# Side-chain substitutions in a minibinder against Csm2

The target is the type III-A CRISPR-associated protein Csm2 from Clostridium.

Target sequence: MKKFCKSDNDSKFKEYEEYFKKNILTLNKVDYDEFIEKGKAYSDLLKNNGLTTSMIRKIYNEILKANEAIDLKRLRPMLAYAYGRNRVKGLQSLFYTLDDVLKRLNPKTDSSEIENVKEFLEVIIAYMKFYGDRY

Starting binder sequence: SRRQRLPEEADEVFAQFLRGERELRERRRREGGLTREQAQAGAQNRSIVLSVYLGEIDVDDQPHLLEPLSRRAARVAKRLQELADA

Predicted structure:
């Protein structure tokens, strides 16, 4: 008998969070088509759980300014303060994914890992785009 | 026209653009490392193309926004604009 509870939705969040935590910093080693399909699916889940383009744009604009790992690691307390207590499930999930990735960022990394973080957000933003009726 | 559904072709154009930008970034990393200037240029390419894809910028109204982009990024932005206008 199938259970009727929100635990199924929580399991989907976990699946995508674990995929992106594992793969964002090493995008060069990830199958590109799989990454895009996972990005589309995660974007849809996030949007359906309250994440708005405005919310993620604010995060992206701060990250876009980063040139070195320290710039991104410095954002972790700000993101936790601004978003860590927010009860919008989509924003909470995105915050958990990002915070873990920024925590594990190599302090001596070149620009490549930083640009990978930016690309992840660009994919999510792109596929949160509203689609009207097909014509 | 900005509220119309963009066709699956626009999604494919955007995805292929990102793939190309990742490949270029990885080639430069292997050849001597991605410089800050290269990373900033790449981020600008992606940011503008994303804005065109989302309909936030109309490059027919503001063609000067394409001037700092690589030739490839500018072509993609124009293609996305054409698909949005169709």
């Amino acid at each position: 008998m199938k259970k009727f509870c929100k635990s199924d939705n929580d399991s989907k969040f976990k699946e995508y969070e674990e995929y992106f935590k594992k793969n964002i910093l090493t995008l060069n080693k990830v199958d590109y088509d799989e990454f895009i399909e996972k990005g589309k699916a995660y974007s849809d889940l996030l949007k359906n759980n309250g994440l708005t383009t405005s919310m993620i744009r604010k995060i992206y604009n701060e990250i876009l300014k980063a040139n070195e790992a320290i710039d991104l690691k410095r954002l972790r307390p700000m993101l936790a303060y601004a978003y860590g207590r927010n009860r919008v499930k989509g924003l909470q999930s995105l915050f958990y994914t990002l915070d873990d990735v920024l925590k594990r960022l190599n302090p001596k990394t070149d620009s490549s890992e930083i640009e990978n973080v930016k690309e992840f957000l660009e994919v999510i933003i792109a596929y949160m785009k509203f689609y009207g009726d097909r014509y | 026209s900005r509220r119309q559904r963009l066709p699956e072709e626009a999604d494919e154009v955007f995805a292929q653009f990102l793939r190309g930008e990742r490949e270029l970034r990885e080639r430069r990393r292997r050849e001597g490392g991605l410089t800050r200037e290269q990373a900033q240029a790449g981020a600008q390419n992606r940011s503008i193309v994303l804005s065109v894809y989302l309909g936030e910028i109309d490059v027919d109204d503001q063609p000067h926004l394409l001037e700092p982009l690589s030739r490839r990024a500018a072509r993609v932005a124009k293609r996305l604009q054409e698909l949005a206008d169709a």

All structures and outcomes here are model predictions, and none comes from an experiment.

## 1. Q40->P and R46->K

The starting design is the first reference. In the binder's second helix, Q40 hydrogen-bonds to target N67, and R46 forms salt bridges with target E115 and E122.

The variant is predicted to bind far more weakly. No reliable binding pose emerges. Proline may disrupt the helix, and lysine may span the glutamates less well than arginine.

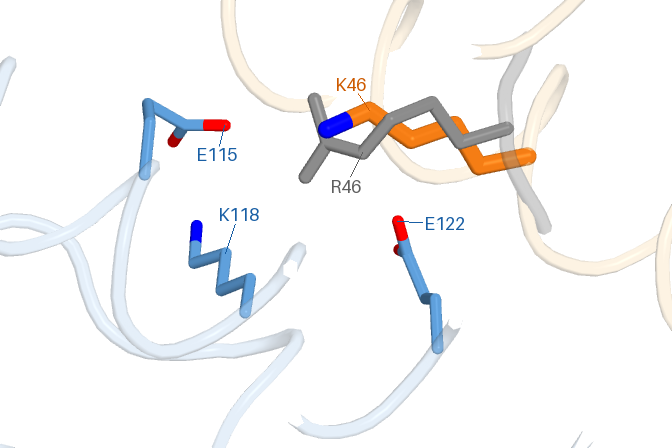
Binder R46->K near target E115, K118 and E122, with the old side chain gray, the new one orange and target residues blue. Each close-up shows one of several predicted models, with close polar atoms joined by dashes; a bond that most other predictions lack is treated as absent in the text.

## 2. R5->S and L50->V

Binder R5, in the first helix, rests against target Y131. L50, in the second, lies against target E122, I125 and A126.

The modelled interaction gets much weaker. S5 has no lasting contact, V50 meets target Y60, and the binder shifts, breaking the bonds from its R19 to target Y32 and D33. Valine may be too short to hold leucine's place.

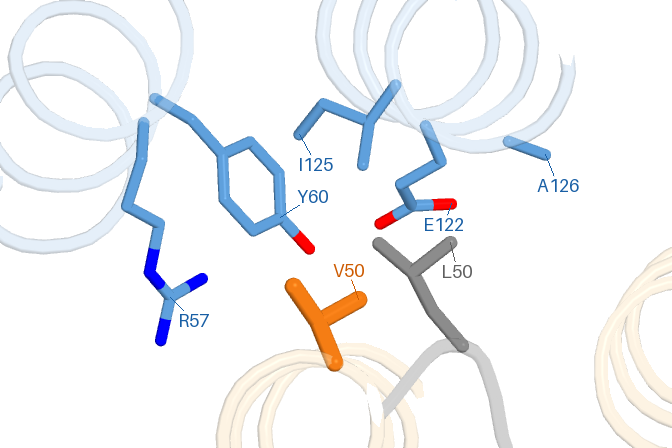
Binder L50->V with target R57, Y60, E122, I125 and A126.

## 3. P7->A and R29->E

Both positions lie in the binder's first helix. P7 has no persistent contact, while R29 leans on target S112.

This variant is predicted to bind more tightly and becomes the reference. E29 hydrogen-bonds to target N28 and S112, and A7 grazes target R134. The new bonds may help, as may removing a helical proline.

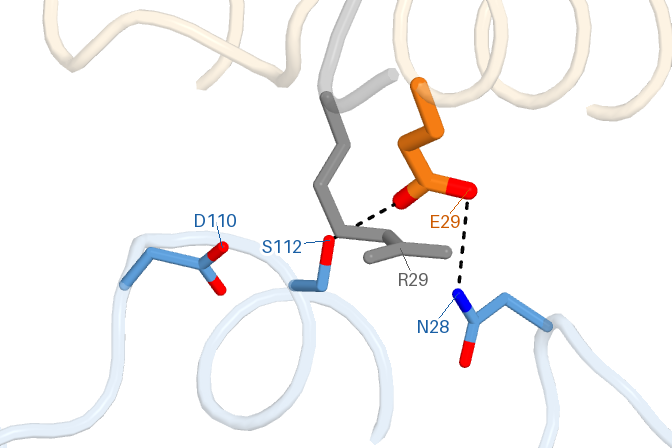
Binder R29->E with target N28, D110 and S112.

## 4. R22->L and S47->Y

Binder R22, in the first helix, hydrogen-bonds to the backbone of target L27, contacts Y32 and pairs with E119. S47, in the second helix, sits against target L64.

The substitutions are expected to hurt badly. The model cannot place the binder with confidence. Leucine cannot make arginine's polar bonds, and tyrosine may be too bulky beside L64.

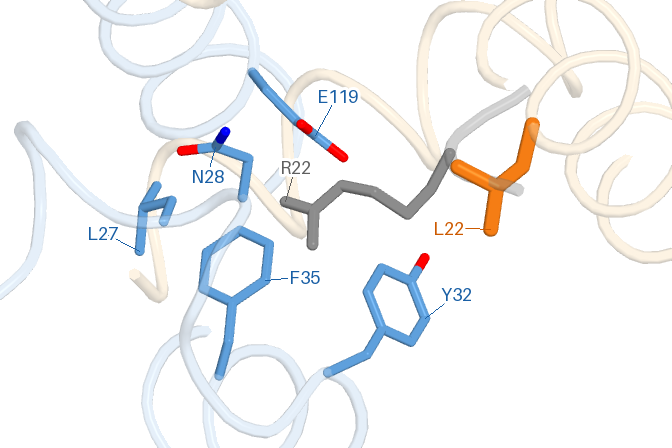
Binder R22->L overlaid on the reference pose, with target L27, N28, Y32, F35 and E119.

## 5. E29->R and Y53->L

Binder E29 gives way to the original arginine, surrendering its bonds to target N28 and S112. Y53, in the second helix, rests on target A126.

Predicted binding is essentially unchanged, so the reference stays. R29 only brushes N28 and S112, L53 contacts A126 and K129, and binder R3 and L6 reach target Y135. Gains may offset losses, but glutamate at 29 appears dispensable here.

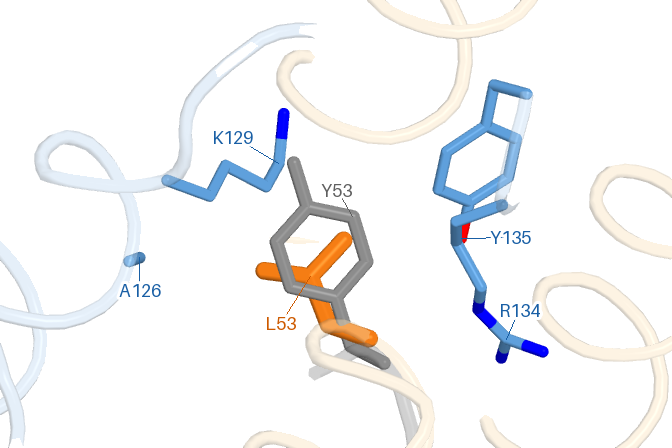
Binder Y53->L with target A126, K129, R134 and Y135.

## 6. R3->I and Y53->K

Binder R3, early in the first helix, has no regular partner in the reference. Y53 contacts target A126.

Much weaker binding is predicted. No dependable pose is found. Since leucine is tolerated at 53, lysine's positive charge near target K129 is a plausible problem, though R3->I may contribute.

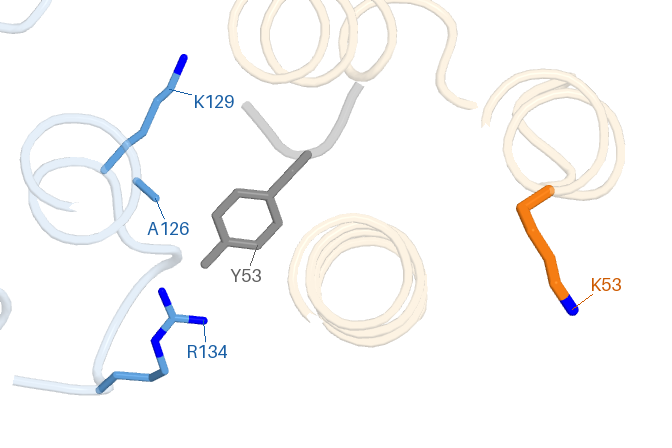
Binder Y53->K overlaid on the reference pose, with target A126, K129 and R134.

## 7. R22->M and E29->I

Both substitutions put nonpolar groups on the binder's first helix, where R22 engages target L27, Y32 and E119, and E29 engages N28 and S112.

The modelled interaction weakens sharply. The binder moves, M22 settles against target E122 and V123, and I29 finds no consistent partner. Losing these polar bonds probably leaves the helix poorly positioned.

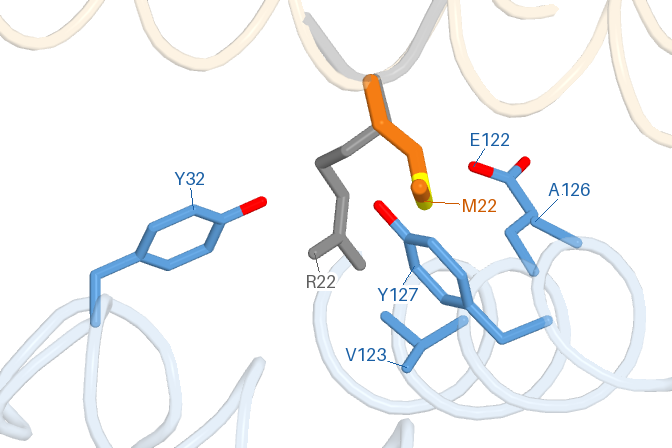
Binder R22->M, with the old binder overlaid on the new pose, near target Y32, E122, V123, A126 and Y127.

## 8. E8->R and R19->W

In the binder's first helix, E8 lightly touches target R134. R19 contacts target Y32, with a backbone hydrogen bond, and forms a salt bridge with D33.

The pair is expected to hurt greatly. The model settles on no convincing pose. R8 may repel R134, and tryptophan may fit poorly beside Y32.

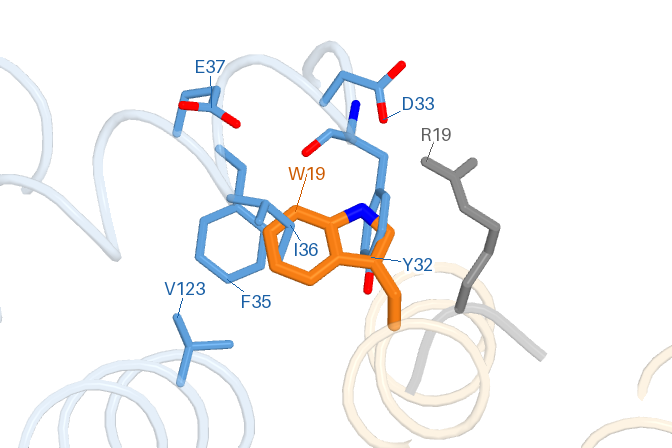
Binder R19->W overlaid on the reference pose, with target Y32, D33, F35, I36, E37 and V123.

## 9. L34->N and A39->Y

Binder L34, in the loop between the first two helices, contacts target S111 and E115. A39, in the second helix, also lies against E115.

This variant is predicted to bind much more weakly. Its placement on the target is uncertain. Tyrosine may not fit alanine's space, and asparagine offers less nonpolar surface than leucine.

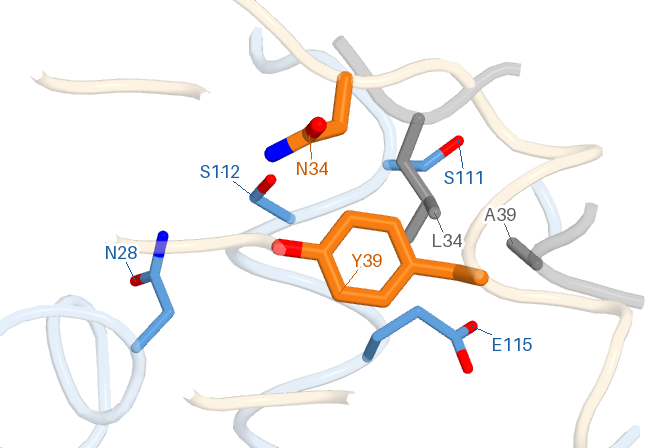
Binder A39->Y and L34->N overlaid on the reference pose, with target N28, S111, S112 and E115.

## 10. E29->D and E56->D

Each binder glutamate is shortened by one carbon. E29 bonds to target N28 and S112, while E56, in a loop, pairs with target R57.

The modelled interaction gets far weaker. D56 keeps its salt bridge, and D29 bonds to N28 but not S112. That loss hardly explains so large a drop, since R29 is tolerated without either bond. Aspartate's poorer helix-forming tendency may matter.

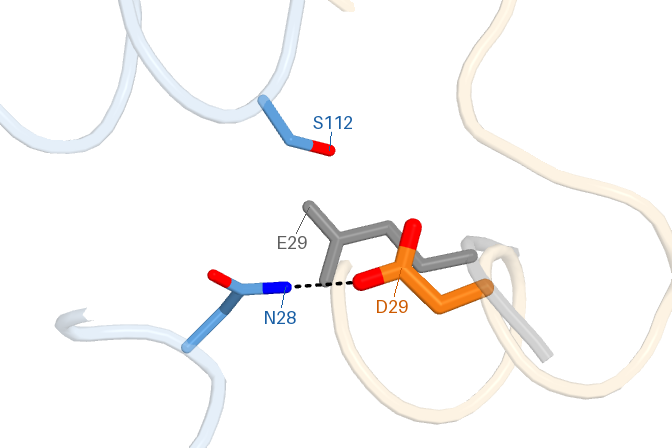
Binder E29->D with target N28 and S112.

## 11. R22->Y and L50->V

Binder R22 engages target L27, Y32 and E119, while L50 lies against target Y60, E122 and A126.

A large loss of affinity is predicted. The pose changes: Y22 bonds to the N28 backbone and keeps Y32 but loses E119, and V50 only skims the target. Every replacement at 22 or 50 accompanies a large drop, suggesting both are anchors, though none is tested alone.

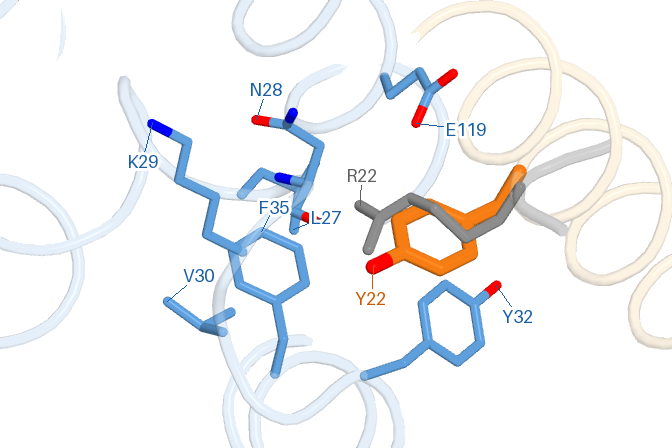
Binder R22->Y with target L27, N28, K29, V30, Y32, F35 and E119.

## 12. D11->I and S51->A

Binder D11, in the first helix, forms a salt bridge with target R134. S51, in the second, has no sustained contact.

The modelled interaction gets stronger, and the variant becomes the reference. I11 nestles against target A126, Y127 and F130, binder A7 and E8 also reach F130, and A51 just touches target R57. Covering this hydrophobic patch probably outweighs the lost salt bridge, although alanine may also stabilize the second helix.

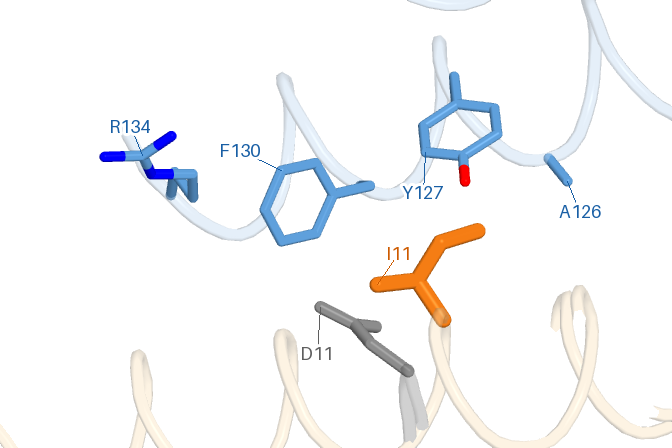
Binder D11->I with target A126, Y127, F130 and R134.

## 13. A43->S and S47->A

In the binder's second helix, A43 lightly contacts target L64, E115 and K118, and S47 rests on L64.

The substitutions are expected to make little difference and are not kept. S43 hydrogen-bonds to E115 and K118, and A47 retains L64. The new bonds may merely replace bonds to water.

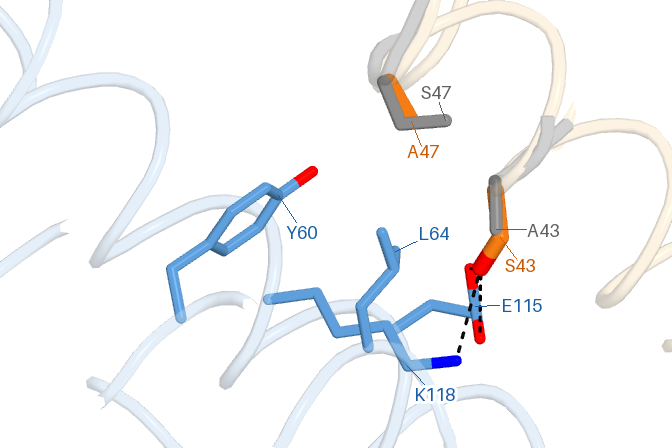
Binder A43->S and S47->A with target Y60, L64, E115 and K118.

## 14. L18->W and E56->D

Binder L18, in the first helix, skims target Y32, E119, E122 and V123. E56 pairs with target R57.

The modelled interaction holds about level, and the reference stands. W18 contacts Y32, F35, E119 and V123 and hydrogen-bonds to E122, but binder R19 loses its backbone bond to Y32, perhaps cancelling the gain. D56 again keeps R57, pointing to E29->D as the likelier problem in variant 10.

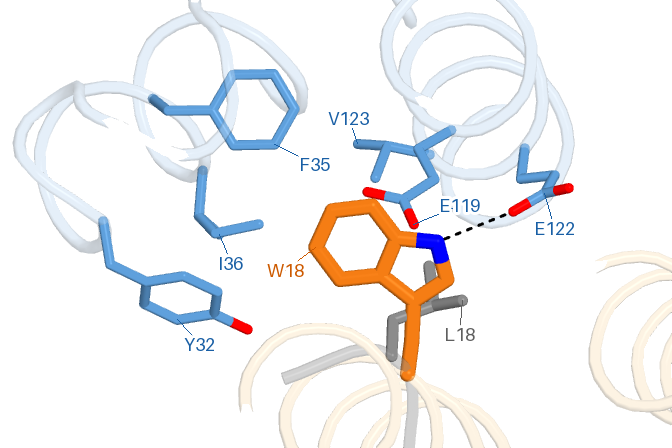
Binder L18->W with target Y32, F35, I36, E119, E122 and V123.

## 15. R19->L and L54->Q

Binder R19 engages target Y32 and D33. L54, in the second helix, lies against target I125 and K129.

Predicted affinity stays about the same, leaving the reference in place. L19 keeps its contact and backbone bond with Y32 but loses D33, while Q54 retains leucine's partners. The D33 salt bridge thus seems optional.

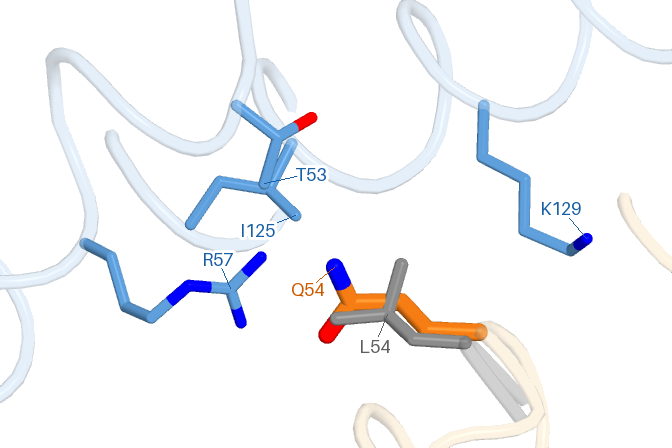
Binder L54->Q with target T53, R57, I125 and K129.

## 16. L18->F and R19->W

Neighboring binder residues become aromatic: L18, which grazes target Y32, E119, E122 and V123, and R19, which bonds to Y32 and D33.

The variant is predicted to bind more weakly. F18 reaches target F35 and I36, but W19 touches Y32 without either bond, and binder R36 loses target E68. With W18 and L19 tolerated earlier, tryptophan at 19 is the likelier cause.

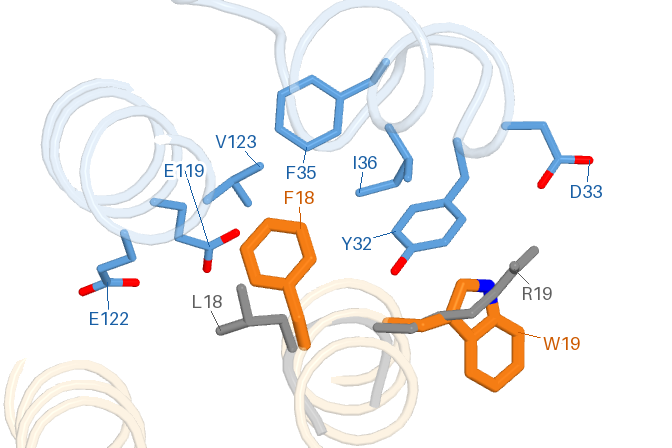
Binder L18->F and R19->W with target Y32, D33, F35, I36, E119, E122 and V123.

## The final design

Variant 12 is the best overall, carrying P7->A, D11->I, R29->E and S51->A. It is predicted to bind far more tightly than the start, with a confidently modelled interface.

Final sequence: SRRQRLAEEAIEVFAQFLRGERELRERREREGGLTREQAQAGAQNRSIVLAVYLGEIDVDDQPHLLEPLSRRAARVAKRLQELADA

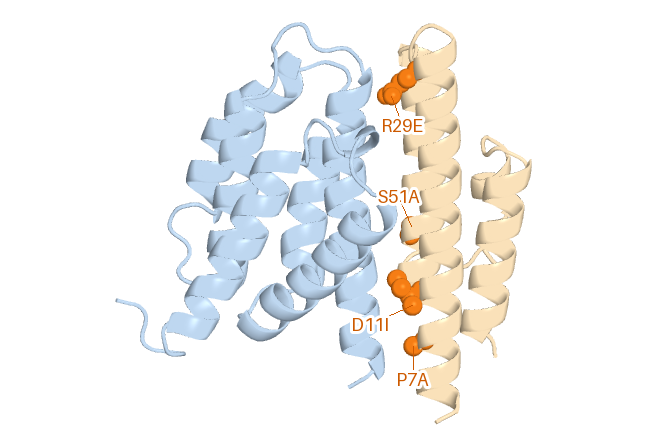
The final complex, with the target pale blue, the binder pale orange and side chains differing from the start as orange spheres.

## What Csm2 wants from a binder

Because substitutions come in pairs, individual preferences are inferences. The predictions favor a hydrophobic side chain at binder position 11, against target A126, Y127 and F130, and leucine at 50, against Y60 and I125. They favor keeping R22 for the L27 backbone and E119, and R46 for E115 and E122. Glutamate at 29 suits N28 and S112, though arginine is tolerated.

Small residues fit at binder positions 39 and 47, tyrosine or leucine at 53, and arginine or leucine at 19. Added contacts at 18 and 43 bring no clear predicted gain.

The predictions argue against proline at 40, bulky aromatics at 19, 39 or 47, shorter side chains at 29 or 50, uncharged replacements at 22, and new positive charges facing target K129 or R134.